# Mutating a nanobody against a YcgL domain protein

The target is the YcgL domain-containing protein EPO03_09340 from Gammaproteobacteria.

Target sequence: MTSADKVLCKVYRSPRRGELYLYVTREQDLAPVPDDLLQRFGTPELALTLALTPDRTLARANTGEVLAALHERGWFLQLPPLPDAGIAAIAGRNEKLPRGG

Starting nanobody, numbered sequentially along the chain: EVQLVESGGGLVQAGGSLRLSCAASGFTFSRNIMTWYRQAPGKEREWVAAITSVGTAVYADSVKGRFTISRDNSKNTVYLQMNSLKPEDTAVYYCNVSELSSDLRRYEYWGQGTQVTVSS

Backbone model:
Amino acid sequence: MTSADKVLCKVYRSPRRGELYLYVTREQDLAPVPDDLLQRFGTPELALTLALTPDRTLARANTGEVLAALHERGWFLQLPPLPDAGIAAIAGRNEKLPRGG
Amino acid sequence: EVQLVESGGGLVQAGGSLRLSCAASGFTFSRNIMTWYRQAPGKEREWVAAITSVGTAVYADSVKGRFTISRDNSKNTVYLQMNSLKPEDTAVYYCNVSELSSDLRRYEYWGQGTQVTVSS
């Protein structure tokens, strides 16, 4: 059982979208990742491996959230930051309303 | 509509304690990772603690051993117990949740923040 303080990770990059990265544990690899996520992500390309600890700074991700996600479900999808105000209202009420894509 | 409302901030002397609360609504609280952040004047927002849906906690090194994150799923509330407070803990504290949509977009929701001021 991996401690929540330190997780041995693989980081995959998407061939379809720049700045889209998928963190997984070394132990489970891609096994816990939902099939529909992998379909949209594309064929994962291994970018690096690392030991993720709370003091590790990540350029585009919150280390605490990544560690918690890896512990809870075995994967974390890193996206570019979104504007603070632009999306929250729709996600709270009707996720099918934005049909763009 | 997703709402996060932080409370419990205030002015406290160094060495003191405060307990922050974040009341949540508009999403399935019991299935989400919840995170506390803080932002001091002139600094970038930084994570403080996160808690999984089953109560497993992770902490930033700067607060480990002094702060405790917890959750009460029956009250849709996440807490941050802050002990042994130091002047460098002075910041606005924010509660956060993020969700991943089916189109691979991340929706982040933030509260208004609650001010914590630690006097020396």
């Amino acid at each position: 059982m991996t401690s929540a303080d330190k997780v041995l990770c693989k980081v995959y990059r998407s061939p379809r979208r720049g700045e889209l990265y998928l963190y997984v544990t070394r132990e489970q690899d891609l096994a816990p990742v939902p099939d529909d996520l992998l379909q949209r992500f594309g064929t994962p390309e291994l970018a690096l491996t690392l030991a993720l600890t709370p003091d590790r700074t990540l350029a585009r991700a919150n280390t605490g959230e990544v560690l918690a996600a890896l512990h809870e479900r075995g994967w974390f999808l890193q996206l570019p930051p979104l504007p603070d105000a632009g999306i929250a209202a729709i996600a709270g009420r009707n996720e099918k309303l934005p049909r763009g894509g | 509509e997703v709402q996060l409302v932080e409370s419990g901030g205030g002015l406290v002397q160094a060495g003191g304690s405060l307990r922050l609360s974040c009341a949540a609504s508009g999403f399935t609280f019991s299935r989400n990772i919840m995170t506390w952040y803080r932002q001091a004047p002139g600094k970038e927002r930084e994570w403080v603690a996160a808690i999984t849906s089953v109560g497993t906690a992770v902490y930033a090194d700067s607060v480990k051993g002094r702060f405790t994150i917890s959750r009460d799923n029956s009250k849709n509330t996440v807490y941050l117990q802050m002990n042994s407070l130091k002047p460098e803990d002075t910041a606005v504290y924010y509660c956060n949740v993020s969700e991943l949509s089916s189109d691979l977009r991340r929706y982040e929701y933030w509260g208004q923040g609650t001010q914590v001021t630690v006097s020396s």

Every structure and binding change described here is a computational prediction, not an experimental observation.

## Thr52 to Lys, Arg106 to Tyr, Tyr109 to Met

What happens when the binder's Thr52 in CDR2 becomes Lys, while Arg106 and Tyr109 in CDR3 become Tyr and Met?

Prediction: The mutant is a far poorer predicted binder than the starting design, which remains the baseline. Thr52 normally rests against the target's Ala68 and Glu72, and Arg106 against its Leu79. The mutant cannot be placed reliably, leaving no new contacts to show which mutation is responsible.

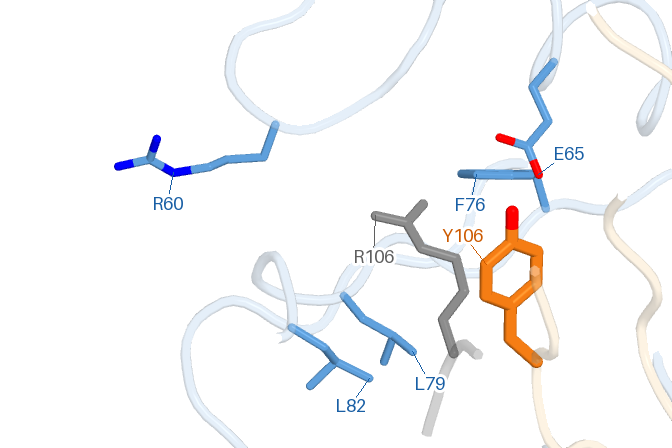
Arg106 to Tyr, overlaid on the baseline pose near target Glu65, Phe76 and Leu79, with the old side chain gray, the new one orange and target residues blue. Only one of the repeated predictions is pictured each time, with dashes for its possible hydrogen bonds; the discussion ignores those that don't recur across predictions.

## Glu99 to Leu, Leu104 to Trp, Glu108 to Asp

How does CDR3 fare with Leu at 99, Trp at 104 and Asp at 108?

Prediction: The combination is predicted to boost binding and becomes the baseline. Where Leu104 touched the target's Arg40 and Leu77, Trp104 in a shifted pose spreads across Pro34, Asp36, Leu37, Arg40 and Trp75. A broad aromatic ring plausibly suits this partly hydrophobic patch, though its contribution is not isolated. Position 99 still makes no steady contact, and Asp108, like Glu, keeps a negative charge near the target's Glu65.

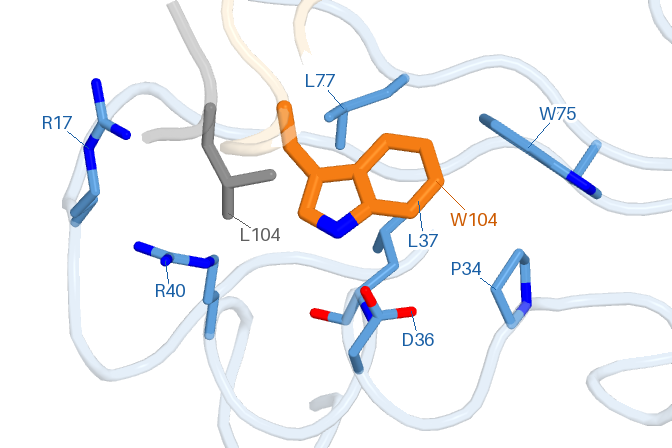
Leu104 to Trp, with target Pro34, Asp36, Leu37, Arg40 and Trp75.

## Ser53 to Leu, Val54 to Tyr, Arg105 to His

What about Leu53 and Tyr54 in CDR2, with His105 in CDR3?

Prediction: These mutations are predicted to be very harmful and are dropped. No dependable pose emerges. Ser53 hydrogen-bonds to the target's Glu72 through both backbone and side chain, and Leu has no hydroxyl to offer. That loss may matter, since Val54 only grazes the same glutamate and Arg105 only grazes the target's Leu79.

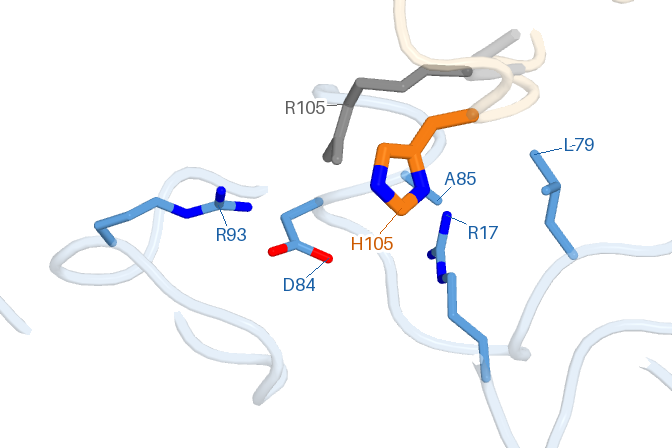
Arg105 to His, overlaid on the baseline pose near target Arg17, Leu79 and Asp84.

## Ser53 to Thr, Val58 to Ser, Tyr107 to Phe

Suppose Ser53 and Val58 in CDR2 become Thr and Ser, and Tyr107 in CDR3 becomes Phe?

Prediction: Predicted binding diminishes sharply, so the baseline stands. Thr retains a hydroxyl for the target's Glu72 but adds a methyl group, while Ser puts a small polar group where Val58 meets the target's Leu67. Either could contribute, but the pose is too uncertain to tell.

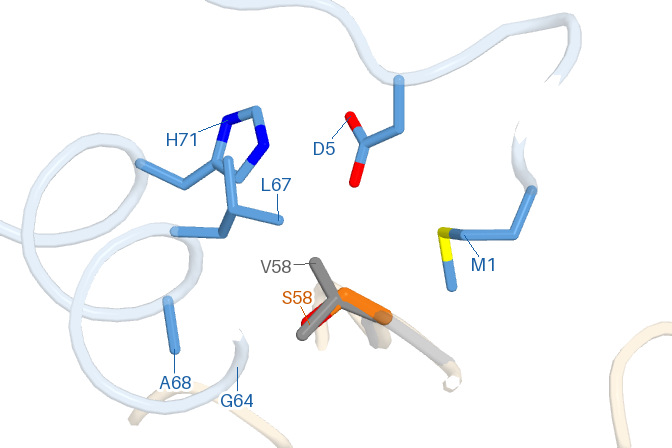
Val58 to Ser, overlaid on the baseline pose near target Leu67, Ala68 and His71.

## Tyr107 to Val

What does replacing Tyr107 with Val do on its own?

Prediction: This single mutation is predicted to be very harmful and is not kept. The mutant finds no reliable pose, yet Tyr107 has no steady target contact, so contacts cannot explain the result. The tyrosine may help shape CDR3.

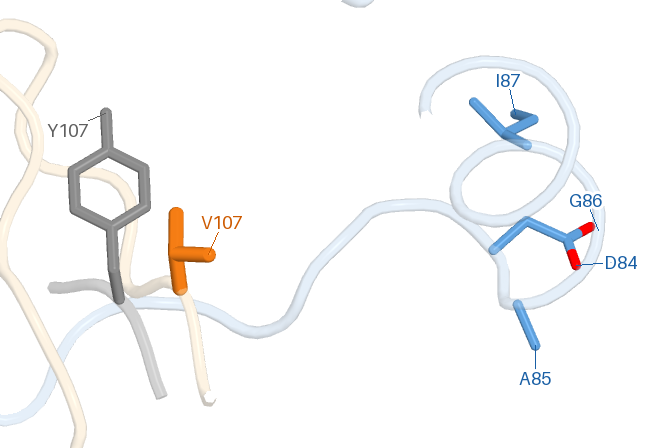
Tyr107 to Val, with target Asp84, Ala85, Gly86 and Ile87.

## Thr52 to Met, Val58 to Asn, Arg106 to Val

How do Met52 and Asn58 in CDR2 combine with Val106 in CDR3?

Prediction: They give a much poorer predicted binder with an unresolved pose, and are discarded. In this baseline, Arg106 forms a salt bridge with the target's Glu65 and lies against its Phe76 and Leu79. Val has neither that charge nor that reach, but Met52 also adds bulk and Asn58 adds polarity, so the cause remains open.

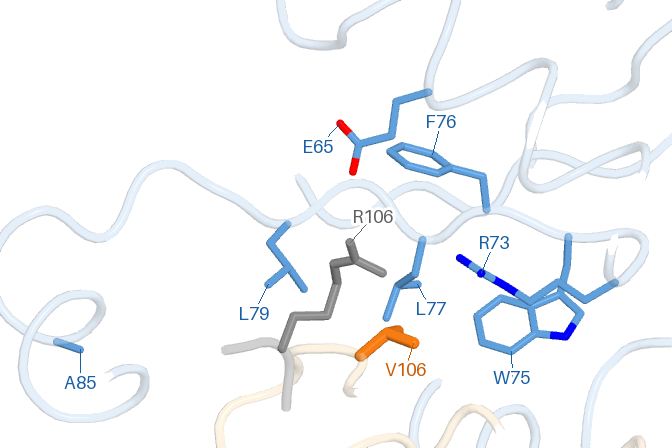
Arg106 to Val, with target Glu65, Phe76 and Leu79.

## Val54 to Lys

What follows from changing Val54 in CDR2 to Lys?

Prediction: The mutation is predicted to be helpful, and Lys54 joins the baseline. Like Val, it only brushes the target's Glu72, so no new contact accounts for the gain. Loose attraction to that acidic residue is one possibility.

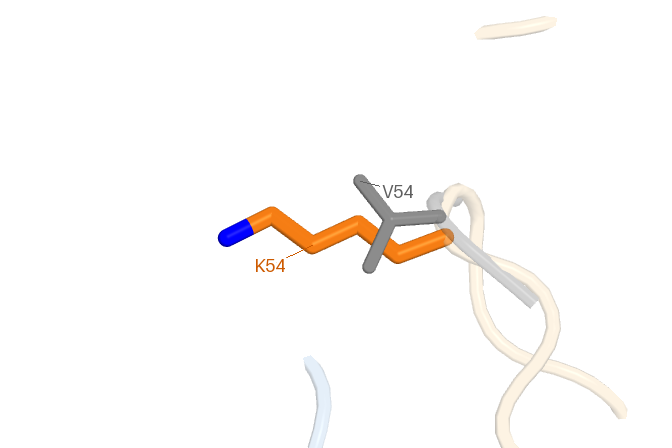
Val54 to Lys, with no target residue near enough to draw.

## Val58 to Lys, Trp104 to Ile, Arg106 to Lys

What if Val58 and Arg106 both become Lys, and Trp104 becomes Ile?

Prediction: The set is predicted to diminish binding greatly and is left behind. No trustworthy pose remains. Lys58 brings charge to a hydrophobic contact, and Ile104 lacks the broad ring. Lys106 stays positive but may not reproduce arginine's salt bridge to the target's Glu65 together with its hydrogen bond to the Leu77 backbone.

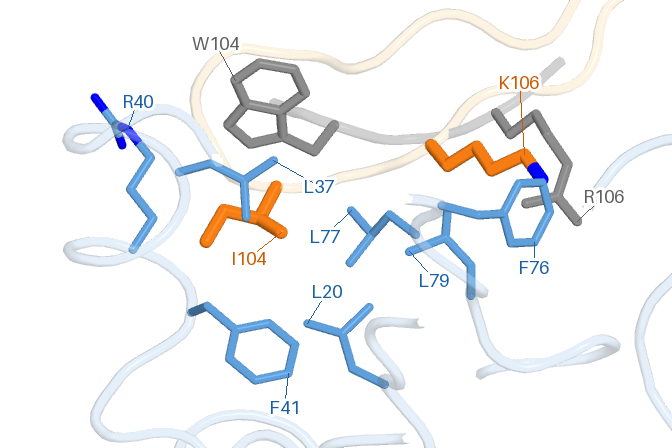
Trp104 to Ile and Arg106 to Lys, with target Leu37, Arg40, Phe76 and Leu77.

## Leu100 to Trp, Trp104 to Ala, Arg105 to Val

How does CDR3 respond to Trp at 100, Ala at 104 and Val at 105?

Prediction: The mutant is a far poorer predicted binder, and the baseline holds. Leu100 and Trp104 both lean on the target's Trp75, and Arg105 on its Leu79. The mutant has no settled pose, but Ala104 removes considerable surface that a tryptophan elsewhere probably cannot replace.

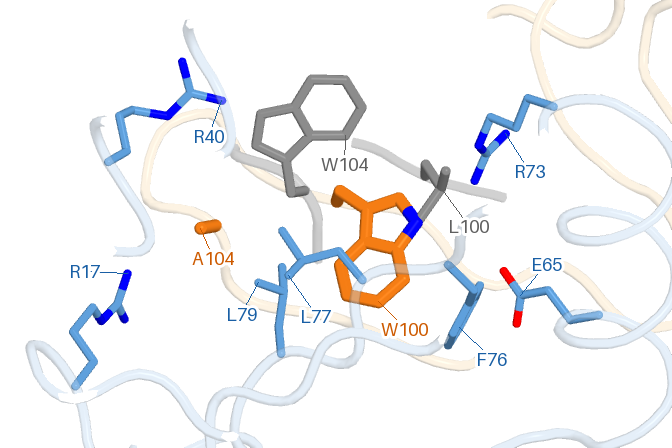
Trp104 to Ala and Leu100 to Trp, with target Arg40, Arg73, Phe76 and Leu77.

## Ala50 to Gly, Asp103 to Ala, Tyr109 to Val

What comes of Gly50 in CDR2, with Ala103 and Val109 in CDR3?

Prediction: The trio is predicted to be very harmful and is rejected, with no convincing pose. Contacts explain little: Ala50 just reaches the target's Ala68, Asp103 just reaches its Arg40, and Tyr109 has no steady partner. An effect on the binder's own shape is possible.

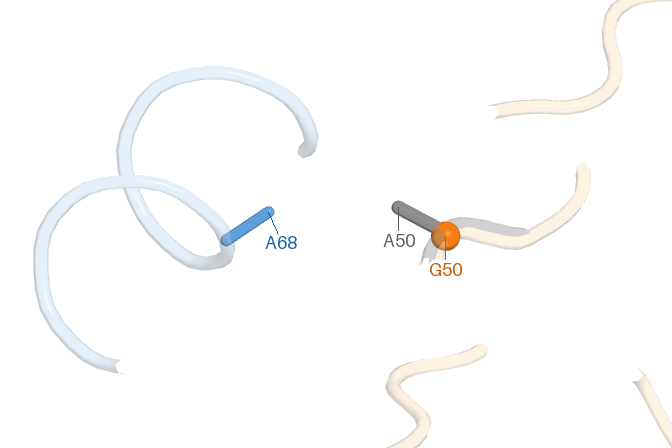
Ala50 to Gly, overlaid on the baseline pose beside target Ala68.

## Val58 to Thr

What happens if Val58 alone becomes Thr?

Prediction: Predicted binding diminishes steeply, so Val stays, and the mutant's pose is uncertain. Thr has nearly the shape of Val, with a hydroxyl replacing one methyl. This suggests that the contact with the target's Leu67 needs a nonpolar partner, consistent with the mutants carrying Ser, Asn or Lys here.

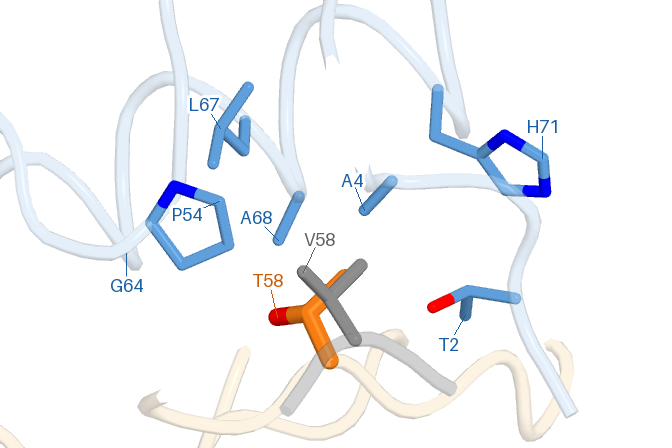
Val58 to Thr, with target Gly64, Leu67, Ala68 and His71.

## Lys54 to His

How does His compare with Lys at binder position 54?

Prediction: The swap is predicted to be harmless but no improvement, and Lys stays. The faint contact with the target's Glu72 disappears and Thr52 leaves target His71, while Trp104 and Arg106 pick up target Arg40 and Leu79, respectively. Since His is usually uncharged, positive charge alone seems unlikely to explain the advantage of Lys over Val.

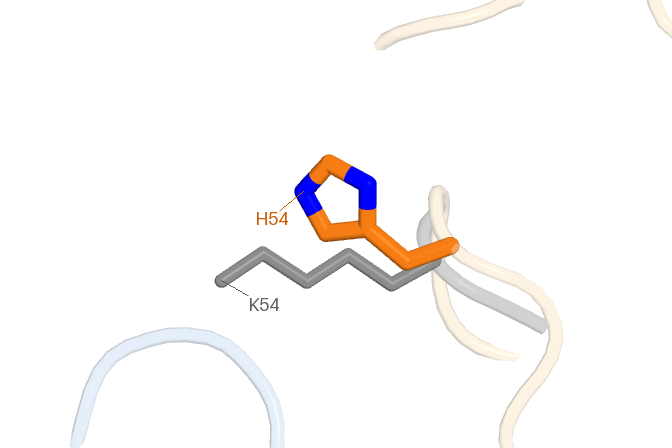
Lys54 to His, with the baseline binder overlaid on the new pose and no target residue within drawing range.

## Val58 to Asn, Asp103 to Glu, Trp104 to Ile

What about Asn58 in CDR2, with Glu103 and Ile104 in CDR3?

Prediction: This is a much poorer predicted binder and is not carried forward. It lacks a reliable pose. A polar residue facing the target's Leu67 and the loss of the Trp104 ring are both plausible causes, whereas Asp103 has little contact to lose.

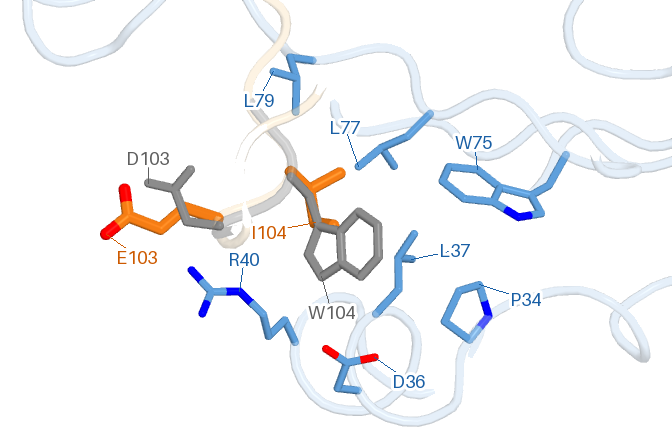
Trp104 to Ile and Asp103 to Glu, overlaid on the baseline pose near target Pro34, Leu37, Arg40 and Trp75.

## Ser98 to Arg

What does Arg do in place of Ser98 in CDR3?

Prediction: Predicted binding is about unchanged, and the baseline keeps Ser. A hydrogen bond to the target's Glu65 becomes a salt bridge, but the pose shifts and the binder's Arg106 loses contact with target Phe76. The gain and loss may cancel.

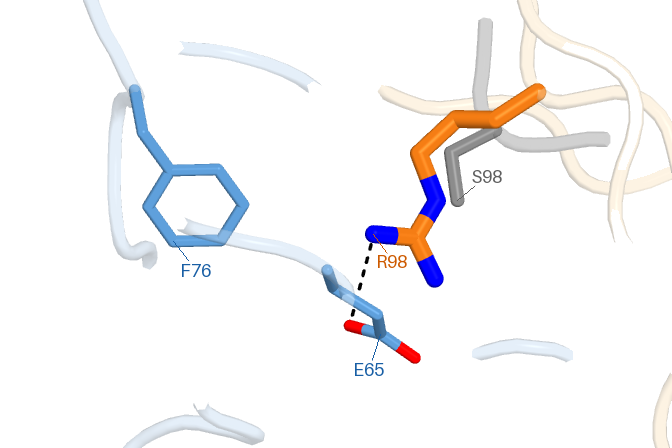
Ser98 to Arg, with target Glu65 and Phe76.

## Thr56 to Ile, Val58 to Ile, Tyr109 to Gln

Suppose Thr56 and Val58 in CDR2 both become Ile, and Tyr109 in CDR3 becomes Gln?

Prediction: The mutant is a better predicted binder and becomes the baseline. As the pose shifts, Ile58 keeps valine's contact with the target's Leu67 and adds Ala68 and His71. Ile56 rests on that histidine as Thr did, and position 109 still has no steady contact. Fuller nonpolar packing against this helix is a likely reason, though no mutation is isolated.

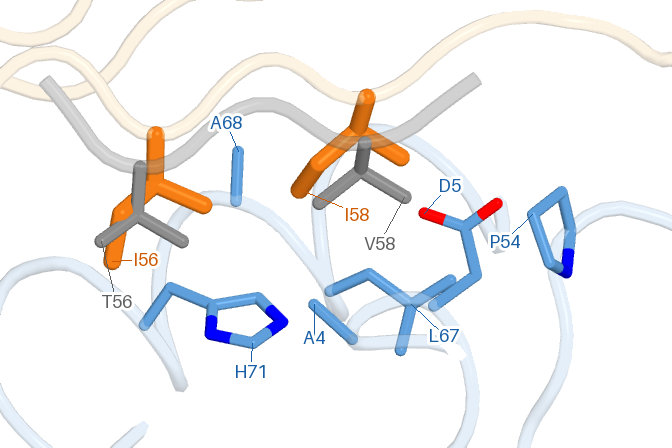
Val58 to Ile and Thr56 to Ile, with target Leu67, Ala68 and His71.

## Ile58 to Val, Trp104 to Leu, Asp108 to Tyr

What if Ile58 and Trp104 revert to Val and Leu, while Asp108 becomes Tyr?

Prediction: The combination is predicted to be harmful and is dropped. In a shifted pose, Val58 touches only the target's Gly64 and Leu67, and Leu104 trades tryptophan's patch for target Arg40 and Leu77. Tyr108 gains hydrogen bonds to target Glu65 and Gln78, while the binder's Tyr37 loses its bond to Glu65. These new bonds and some added framework packing apparently do not offset the losses.

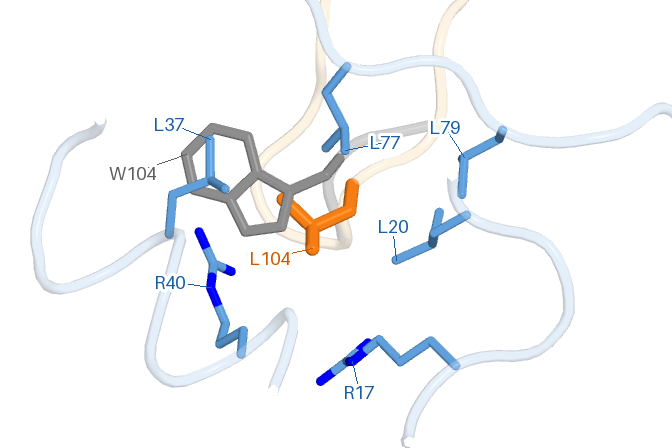
Trp104 to Leu, with the baseline binder overlaid on the new pose near target Leu37, Arg40 and Leu77.

## Asp103 to Glu

What does lengthening Asp103 to Glu do on its own?

Prediction: It is predicted to be harmless, with no clear benefit, so Asp stays. The pose shifts, but either acid only skims the target's Arg40. This points to the other mutations in the Asn58, Glu103, Ile104 mutant as the source of its decline.

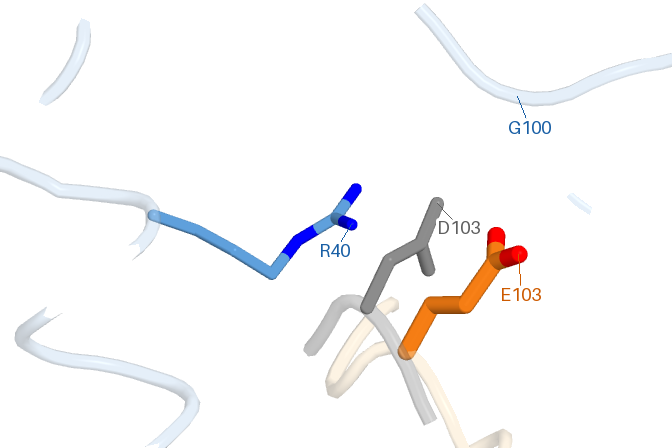
Asp103 to Glu, with target Arg40 and Gly100.

## What the target wants from a binder

The best design carries Lys54, Ile56, Ile58, Leu99, Trp104, Asp108 and Gln109. It is a far better predicted binder than the start, with moderate confidence in its modelled interface.

Final sequence: EVQLVESGGGLVQAGGSLRLSCAASGFTFSRNIMTWYRQAPGKEREWVAAITSKGIAIYADSVKGRFTISRDNSKNTVYLQMNSLKPEDTAVYYCNVSLLSSDWRRYDQWGQGTQVTVSS

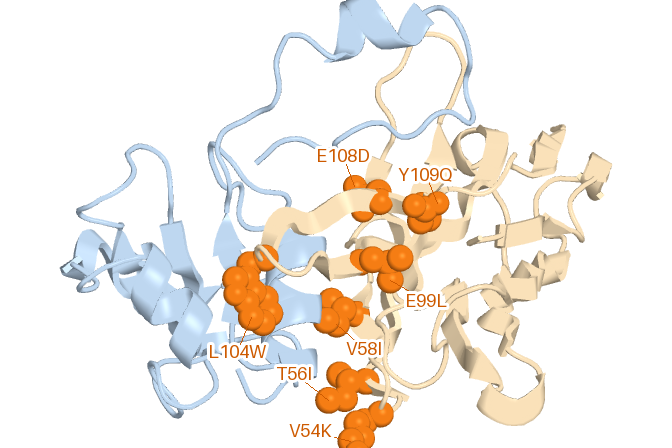
The final complex, with the target pale blue, the binder pale orange and side chains that differ from the start as orange spheres.

In CDR2, the predictions favor nonpolar packing against the target's Leu67, Ala68 and His71, supplied by Ile58 with Ile56 alongside. Every design that holds a pose retains Thr52 and Ser53, the serine hydrogen-bonding to target Glu72. At 54, Lys or His is favored over Val, for unclear reasons.

In CDR3, they favor a large aromatic at 104, covering the target's Pro34, Asp36, Leu37 and Trp75. Leu100 shares that tryptophan, while Arg105 and Arg106 rest on target Leu79 and Phe76, though none of these is tested alone. From the framework, Tyr37 hydrogen-bonds to target Glu65 and Lys64 pairs with target Asp5.

The predictions argue against polar residues at 58, Val in place of Tyr107 and, less directly, smaller side chains at 104. A new salt bridge or hydrogen bond brings no predicted gain in the mutants that also give up packing.